The target is the probable deoxyuridine 5'-triphosphate nucleotidohydrolase of Methanosarcina mazei.

Target sequence: MALLSSNELRKLIKANPPLLENAVDTETQIQPNGLELTLKEIKTIEGAGAVDFDNSERKVPDAKPLEFGKDGWIHLPEGIYKVIFNEIVNIPMNLAAIAKPRSSLIRCGATLETAVWDAGYRGRSESMLVVYNPAGFKLKKNARIMQLLFYTLNTEVEEGYSGVYQNENTN

Starting minibinder sequence: DDYDVFEQYTRREVRNARSQFDFYFGERSGAAADRAFARAVAEFARRNPEARGRLSVADFHNFLVALQ

Computed backbone of the complex, before any changes:
């Protein structure tokens, strides 16, 4: 079994810890073979970053938040943004996850770029939103924007994710 | 006049700012719309001296939302 379907995902959402915390509506967000994440925050990325081999010289740039308009909408000019999701994800030691944007973003000339969710990761995740459309793109608070795909590892890891992003954005 | 306010910014900054302004403050056309936008940018610059001649997407966005 490589990719989890909705039946398995429903069970994991009810587990302890649950696969997702703070979902907007789990019934809607469960898809045939994935779980959708919803928009909590959008920020601009400020300045240059740096990445090295051992992370001793790593620099992640600051980000400035965008407030939602009074009707819950944000207009995003063409550009690069950081998004933060509503959901806290708890990845079991026998799973890893990857993500794809919802097709609605692609059809609007936007995308989400993500890393891998390692086994044992817990956090309110971040992703990079890219608006390619010169006409821009608008998003509403709590929009469903991304789908996580969960893969069973052939062998459960002995040590899960322990990097600096463990428990990120959870308070 | 009001149009001189744009000379300190890049064309991309001004283009982005105009799309943000138009989204929140309606679809106007002609010289009146151009003046309203120029006044908004001038007011942004007066209220946000820390921006130091930048017209960032985030700062201008949050300025516009506060005006709603």
């Amino acid at each position: 079994m490589a990719l989890l379907s909705s039946n398995e995902l429903r069970k994991l959402i009810k587990a302890n810890p649950p696969l997702l915390e703070n979902a907007v509506d789990t019934e809607t967000q469960i898809q045939p073979n994935g779980l959708e994440l919803t928009l909590k925050e959008i920020k601009t990325i400020e300045g240059a970053g740096a990445v090295d081999f051992d992370n001793s010289e790593r620099k992640v740039p600051d980000a400035k938040p965008l407030e939602f308009g009074k009707d819950g909408w944000i207009h995003l000019p063409e550009g690069i943004y950081k998004v933060i999701f509503n959901e806290i994800v708890n990845i079991p030691m026998n799973l890893a996850a990857i993500a794809k944007p919802r097709s609605s973003l692609i059809r609007c000339g936007a995308t989400l770029e993500t890393a891998v969710w390692d086994a044992g990761y817990r956090g309110r995740s971040e992703s990079m939103l890219v608006v390619y459309n010169p006409a821009g793109f608008k998003l509403k608070k709590n929009a469903r924007i991304m789908q996580l795909l969960f893969y069973t590892l052939n062998t459960e890891v002995e040590e899960g994710y322990s990097g600096v992003y463990q428990n990120e954005n959870t308070n | 006049d009001d149009y001189d306010v744009f000379e300190q910014y890049t064309r991309r900054e001004v283009r982005n700012a105009r799309s943000q302004f138009d989204f929140y403050f309606g679809e106007r056309s002609g010289a009146a719309a151009d003046r309203a936008f120029a006044r908004a940018v001038a007011e942004f610059a007066r209220r946000n001296p820390e921006a130091r001649g930048r017209l960032s997407v985030a700062d201008f966005h949050n300025f516009l939302v506060a005006l709603q």

All structures and binding effects described here are computed predictions, not laboratory measurements.

The starting design is the first reference against which substitutions are compared. Step 1 makes D4A in binder helix 1, where Asp4 has no stable contact with the target. Predicted binding is unchanged. Ala4 makes no lasting contact either, which probably explains the indifference, although binder Phe23 now reaches target Trp73.

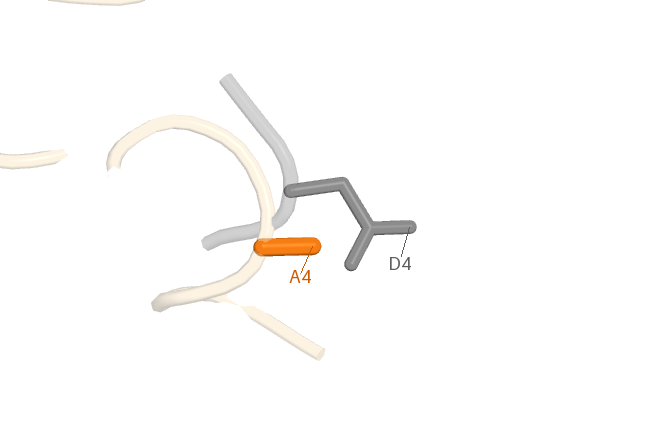
D4A is shown with no target residue near enough to draw; close-ups color the old side chain gray, the new one orange and target residues blue. The close-ups each come from a single predicted structure, whose polar contacts are dashed; the discussion ignores those that don't recur across predictions.

Step 2 combines R12V and N16Y in helix 2. Arg12 only grazes target Glu78, and Asn16 rests on target Pro77. Predicted affinity is about the same, so the reference stays. Val12 has no stable contact, while Tyr16 lies against Pro77 and Glu78 and hydrogen-bonds to the latter. Elsewhere, binder Phe23 gains target Trp73 and binder Val57 loses target Thr44. The gains and losses may offset each other.

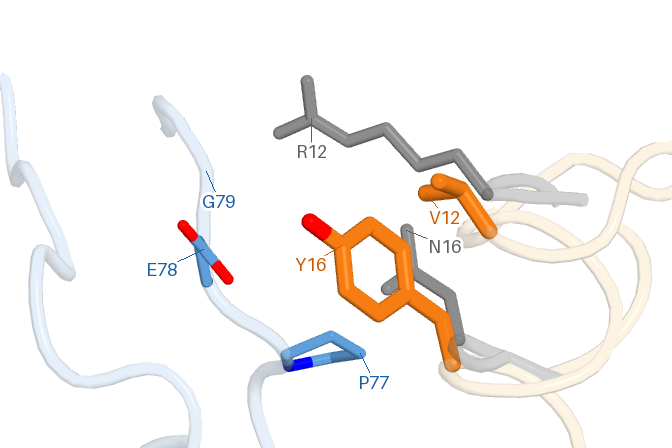
N16Y and R12V are shown with target Pro77, Glu78 and Gly79.

In step 3, A31E replaces an alanine in helix 3 that does not engage the target. The predicted effect is neutral. Glu31 also stays off the interface, so its charge presumably has no partner there.

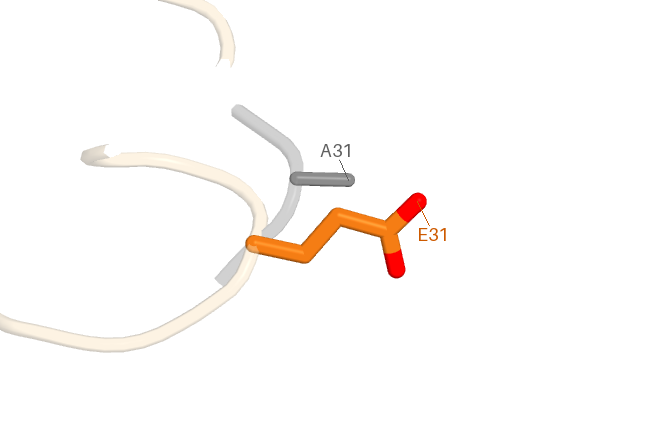
A31E is shown with no target residue within drawing distance.

Step 4, F23T, changes a helix 2 phenylalanine that sits against target His75 and Lys138. The variant is level with the reference by the score. Thr23 keeps His75 but no longer reaches Lys138. Binder Ala58 gains target Leu66, while binder Ser19 stops packing on His75 and binder Gln68 loses its hydrogen bond to the target Lys70 backbone. An aromatic ring appears to be dispensable at position 23.

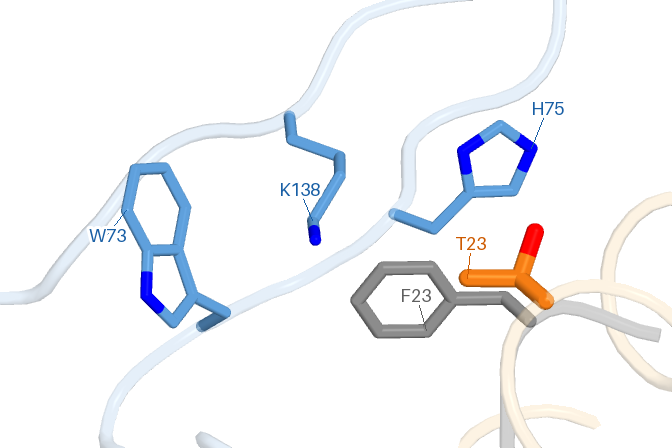
F23T is shown with target Trp73, His75 and Lys138.

Step 5 pairs R15K in helix 2 with H61Y in helix 4. Arg15 brushes target Glu78, whereas His61 packs against target Leu66 and Ile74 and hydrogen-bonds to the Glu67 backbone. This variant is expected to be a weaker binder and is dropped. It cannot be placed reliably on the target, so its contacts are unknown. Tyrosine may be too large to preserve the histidine's backbone bond, but its effect is not separated from that of R15K.

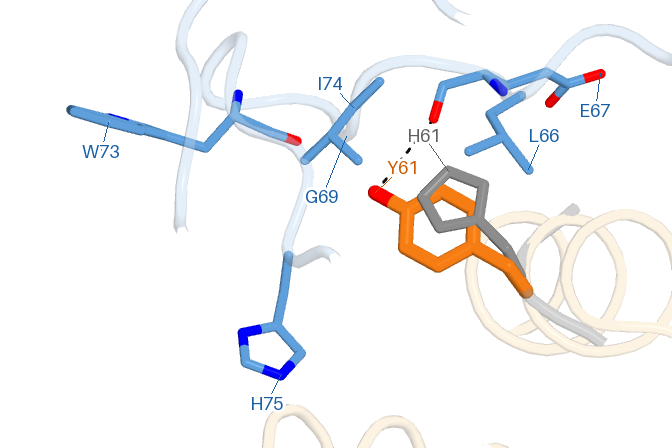
H61Y is shown with target Leu66, Glu67, Gly69, Trp73, Ile74 and His75.

Step 6 introduces F23Y and N62D. Phe23 contacts target His75 and Lys138, and Asn62, in helix 4, lies against target Glu67 and hydrogen-bonds to the backbone of Pro65 and Glu67. Predicted binding is essentially unchanged. Tyr23 keeps the same partners, while Asp62 trades the asparagine's contacts for a salt bridge with target Lys64. Binder Ser19 and Val65 stop packing on target His75 and Gly69, respectively, and binder Gln68 loses its backbone bond to target Lys70. A carboxylate cannot donate hydrogen bonds as an amide does, but the salt bridge may compensate.

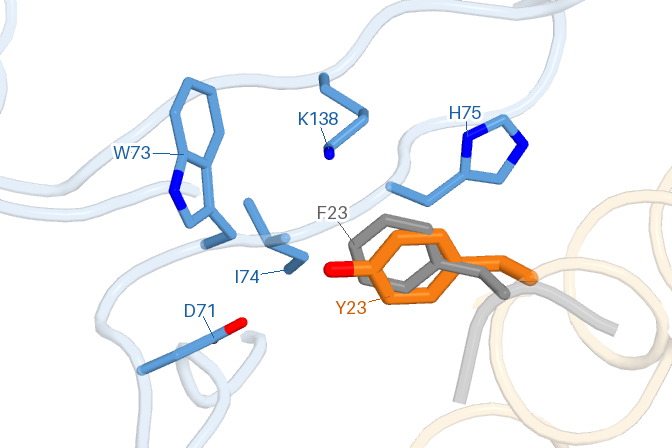
F23Y is shown with target Asp71, Trp73, Ile74, His75 and Lys138.

R12Y and V65I make up step 7. Arg12 is at the fringe of target Glu78, and Val65, in helix 4, rests on target Gly69. Predicted affinity stays at the reference level. Tyr12 hydrogen-bonds to the Glu78 backbone, and Ile65 only skims target Glu67, Phe68 and Gly69. Binder Phe23 and His61 add packing on target Trp73 and Glu67, respectively. The new hydrogen bond may be too exposed to water to add much.

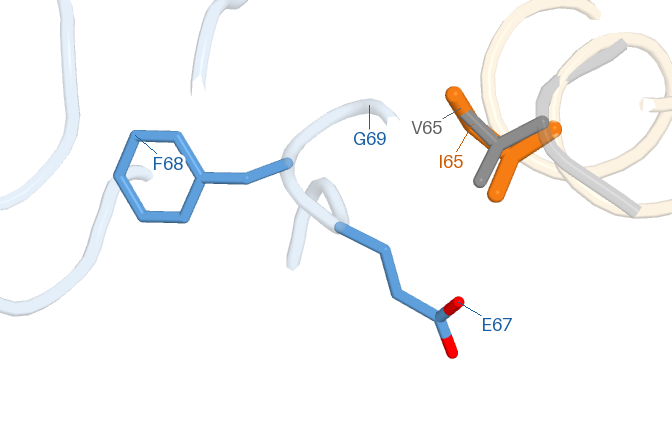
V65I is shown with target Glu67, Phe68 and Gly69.

Step 8 tests R15H with V65F, replacing a marginal contact with target Glu78 and the valine's packing on target Gly69. The predicted effect is again neutral. His15 hydrogen-bonds to the target Pro134 backbone, Phe65 spreads over Glu67, Phe68 and Gly69, and binder Tyr24 bonds to the target His75 backbone. However, binder Asn62 and Gln68 lose their hydrogen bonds to the target backbone. The variant seems to exchange one set of interactions for another of similar worth.

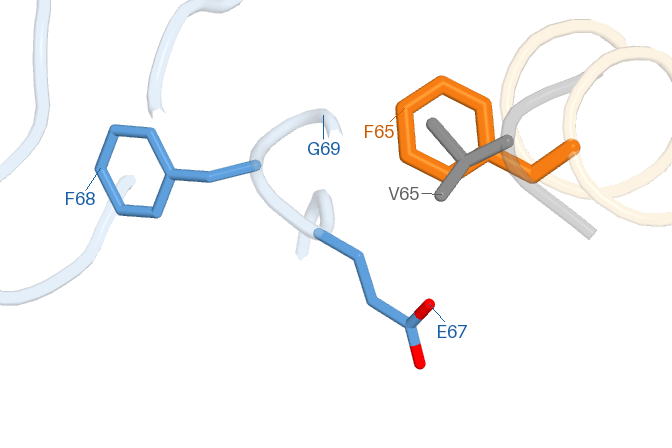
V65F is shown with target Glu67, Phe68 and Gly69.

In step 9, Y24S shortens a helix 2 residue that lightly touches target Gly69, Trp73, Ile74 and His75. Predicted binding does not move appreciably. Ser24 has no stable contact. Binder Ser19 and Val65 lose their packing on target His75 and Gly69, and binder Gln68 its bond to the target Lys70 backbone. These contacts apparently contribute little in this reference.

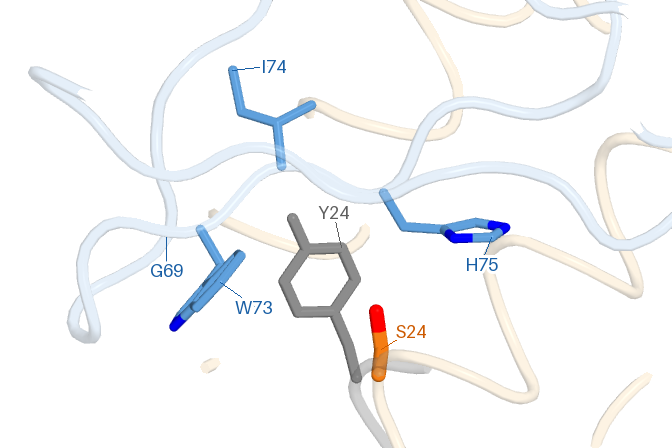
Y24S is shown with target Gly69, Trp73, Ile74 and His75.

Step 10 combines Q20D and N62S. Gln20, in helix 2, lies on target Pro77, and Asn62 bonds to the backbone of target Pro65 and Glu67. Predicted affinity is lower, and the reference is kept. No dependable bound arrangement emerges. Aspartate may place a charge too close to the nonpolar proline ring, or serine may be too short to reach a polar partner, and the step cannot distinguish these explanations.

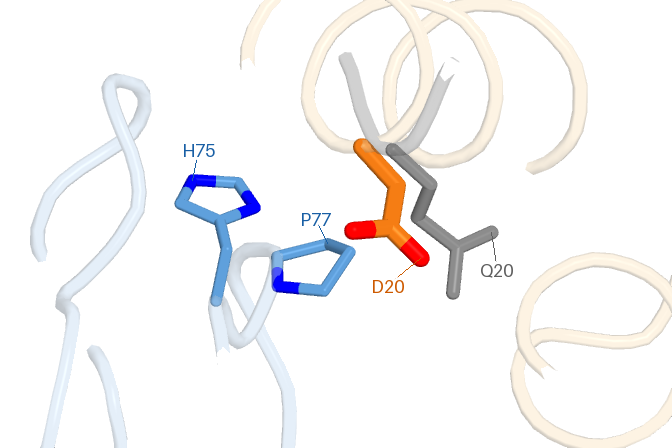
Q20D is shown with target His75 and Pro77.

Step 11, F23W, enlarges the ring that contacts target His75 and Lys138. The variant ties with the reference by the score. Trp23 has the same partners, and binder Ser19 loses its packing on His75. Since threonine, tyrosine and tryptophan are all accommodated, position 23 is probably an open site with little demand for a particular shape.

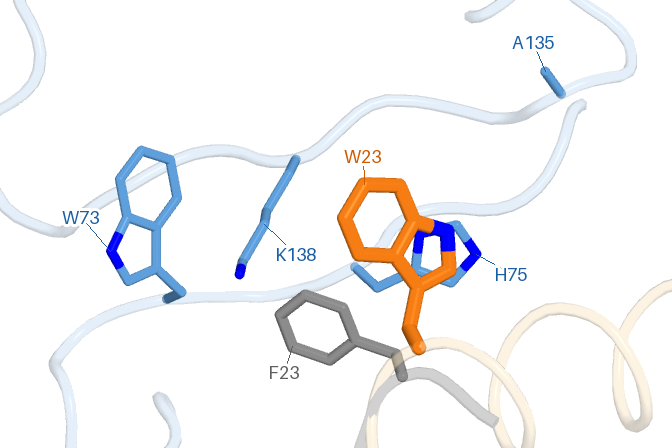
F23W is shown with target Trp73, His75, Ala135 and Lys138.

Step 12 makes S19V and Y24R in helix 2. Ser19 packs on and hydrogen-bonds to target His75, and Tyr24 grazes target Gly69 and the strand from Trp73 to His75. Predicted affinity is similar to that of the reference. Val19 gives up His75 and leans on target Pro77, Arg24 makes only glancing contact with Gly69 and His75, and binder Phe23 gains target Gly136. Nonpolar packing may make up for the serine's hydrogen bond.

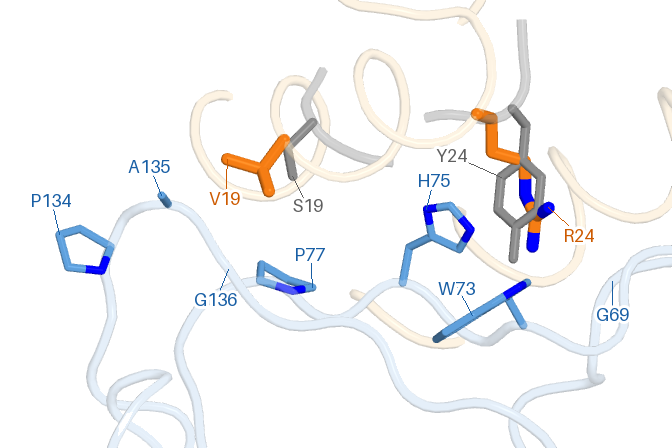
S19V and Y24R are shown with target Gly69, Trp73, His75, Pro77, Pro134, Ala135 and Gly136.

In step 13, R47E reverses the charge of a helix 3 residue with no persistent target contact. Predicted binding is unchanged. Glu47 likewise touches nothing on the target, suggesting that charge at this site matters little.

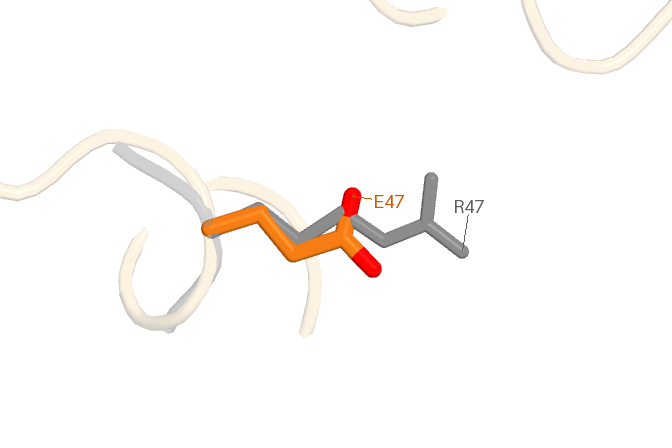
R47E is shown with no target residue near enough to include.

Step 14, Q20E, replaces the glutamine lying on target Pro77. The predicted effect is negligible. Glu20 retains that contact, although binder Ser19 no longer packs on target His75. Glutamate has the same methylene groups as glutamine, which may be what the proline touches. A negative charge at position 20 is therefore not enough in itself to explain step 10.

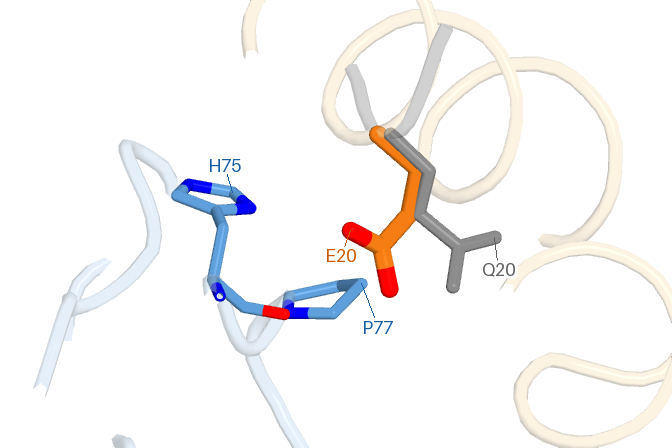
Q20E is shown with target His75 and Pro77.

Step 15 makes Q68E at the binder's C-terminus, where Gln68 rests against target Lys70 and hydrogen-bonds to its backbone. The variant is expected to bind about as well as the reference. Glu68 preserves both interactions but forms no salt bridge with the lysine, which may be why the charge brings no benefit.

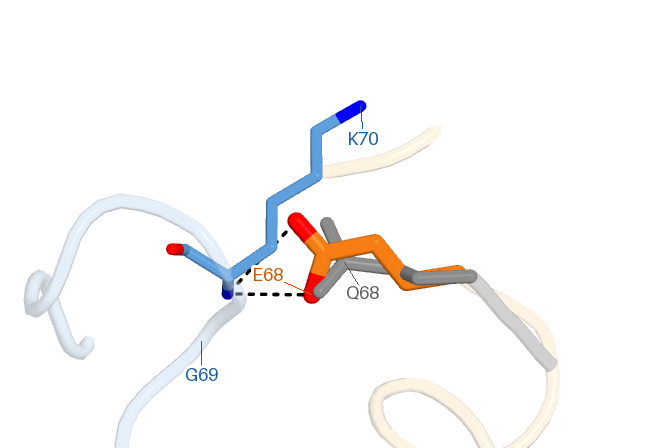
Q68E is shown with target Gly69 and Lys70.

Step 16 joins A58W and N62I in helix 4. Ala58 fits against target Thr44 and Lys64, and Asn62 bonds to the backbone of target Pro65 and Glu67. The variant is inferior by the score and is not retained. Its position on the target is too uncertain to assign contacts. Tryptophan could crowd the space that alanine occupies, and isoleucine has no polar side-chain group, so either could be responsible.

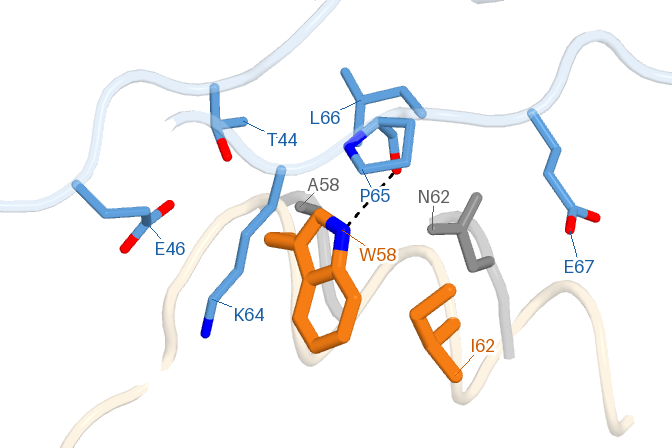
A58W and N62I are shown with target Thr44, Glu46, Lys64, Pro65, Leu66 and Glu67.

Step 17 applies N62I alone, removing the amide that bonds to the backbone of target Pro65 and Glu67. Predicted binding is reduced, again without a trustworthy model of the complex. N62I is thus sufficient for a loss, and the effect of A58W remains unknown. Because aspartate is tolerated in step 6 and Asn62 can lose its backbone bonds in step 8, those particular bonds are unlikely to be the whole explanation. More plausibly, a branched nonpolar side chain fits poorly against this polar stretch of loop.

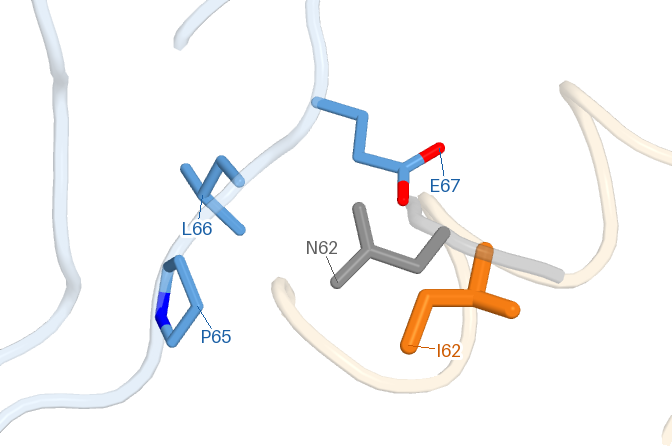
N62I is shown with target Pro65, Leu66 and Glu67.

Step 18 pairs Y3D with Q20I. Tyr3, in helix 1, has no stable target contact, and Gln20 lies on target Pro77. Predicted affinity is much higher, and the variant becomes the reference with both substitutions. Asp3 stays off the interface, while Ile20 keeps the Pro77 contact. Binder Phe23 gains target Trp73, and binder Tyr24 now packs on target Gly69. Isoleucine probably suits the nonpolar proline ring better than glutamine or glutamate does. Neither substitution is tested alone, however, so an indirect contribution from Y3D remains possible. The Trp73 contact is unlikely to account for the gain, since it also appears in neutral steps.

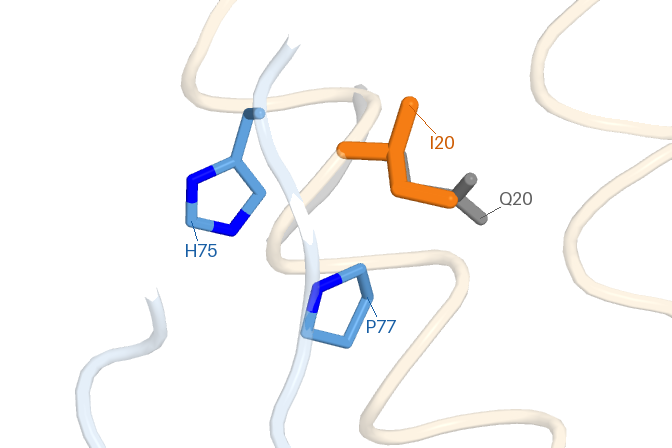
Q20I is shown with target His75 and Pro77.

Step 19 adds H61N to this new reference, in which His61 packs against target Leu66 and Ile74 and bonds to the Glu67 backbone. The predicted effect is positive, and the substitution is kept. Asn61 retains the backbone bond and the Ile74 contact but leaves Leu66, which binder Ala58 and Asn62 now touch. Binder Tyr24 loses a hydrogen bond to the target Trp73 backbone, and binder Val57 loses target Thr44. The smaller polar side chain may let helix 4 settle closer to the loop, an interpretation consistent with the lower predicted binding of the Tyr61 variant in step 5.

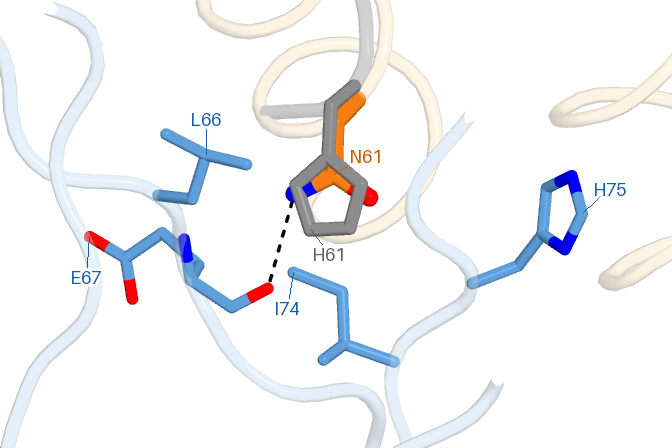
H61N is shown with target Leu66, Glu67, Ile74 and His75.

The best design overall carries Y3D, Q20I and H61N. It is expected to be a much stronger binder than the starting design, and its interface is modelled with confidence.

Final sequence: DDDDVFEQYTRREVRNARSIFDFYFGERSGAAADRAFARAVAEFARRNPEARGRLSVADFNNFLVALQ

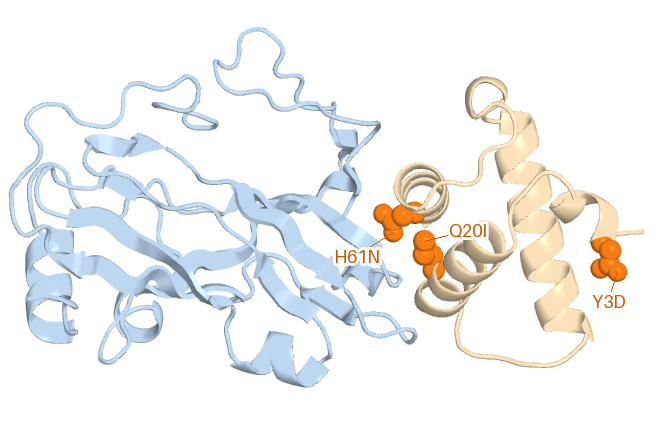
The whole final complex is shown with the target in pale blue, the binder in pale orange and side chains that differ from the start as orange spheres.

The predictions favor a binder that meets this target with nonpolar packing from helix 2 and compact polar side chains from helix 4. Target Pro77 is covered by binder Asn16, Ile20 and Val57, and a hydrophobic residue at position 20 is the likeliest source of the largest predicted gain. Along the target loop from Pro65 to Glu67, the favored residue at both binder positions 61 and 62 is asparagine, which can hydrogen-bond to the backbone. Next to them, binder Ala58 fits against target Thr44, Lys64 and Leu66, and binder Asp59 forms a salt bridge with Lys64, although neither one's contribution is isolated.

Binder positions 19, 23, 24, 65 and 68 also contact the target but accept the alternatives tried, and the substitutions at positions 4, 31 and 47, off the interface, have no clear predicted effect. The clearest thing to avoid is isoleucine at position 62. Tyr61, Trp58, Ser62, Asp20 and Lys15 warrant caution, though each occurs only in a pair of substitutions with lower predicted affinity.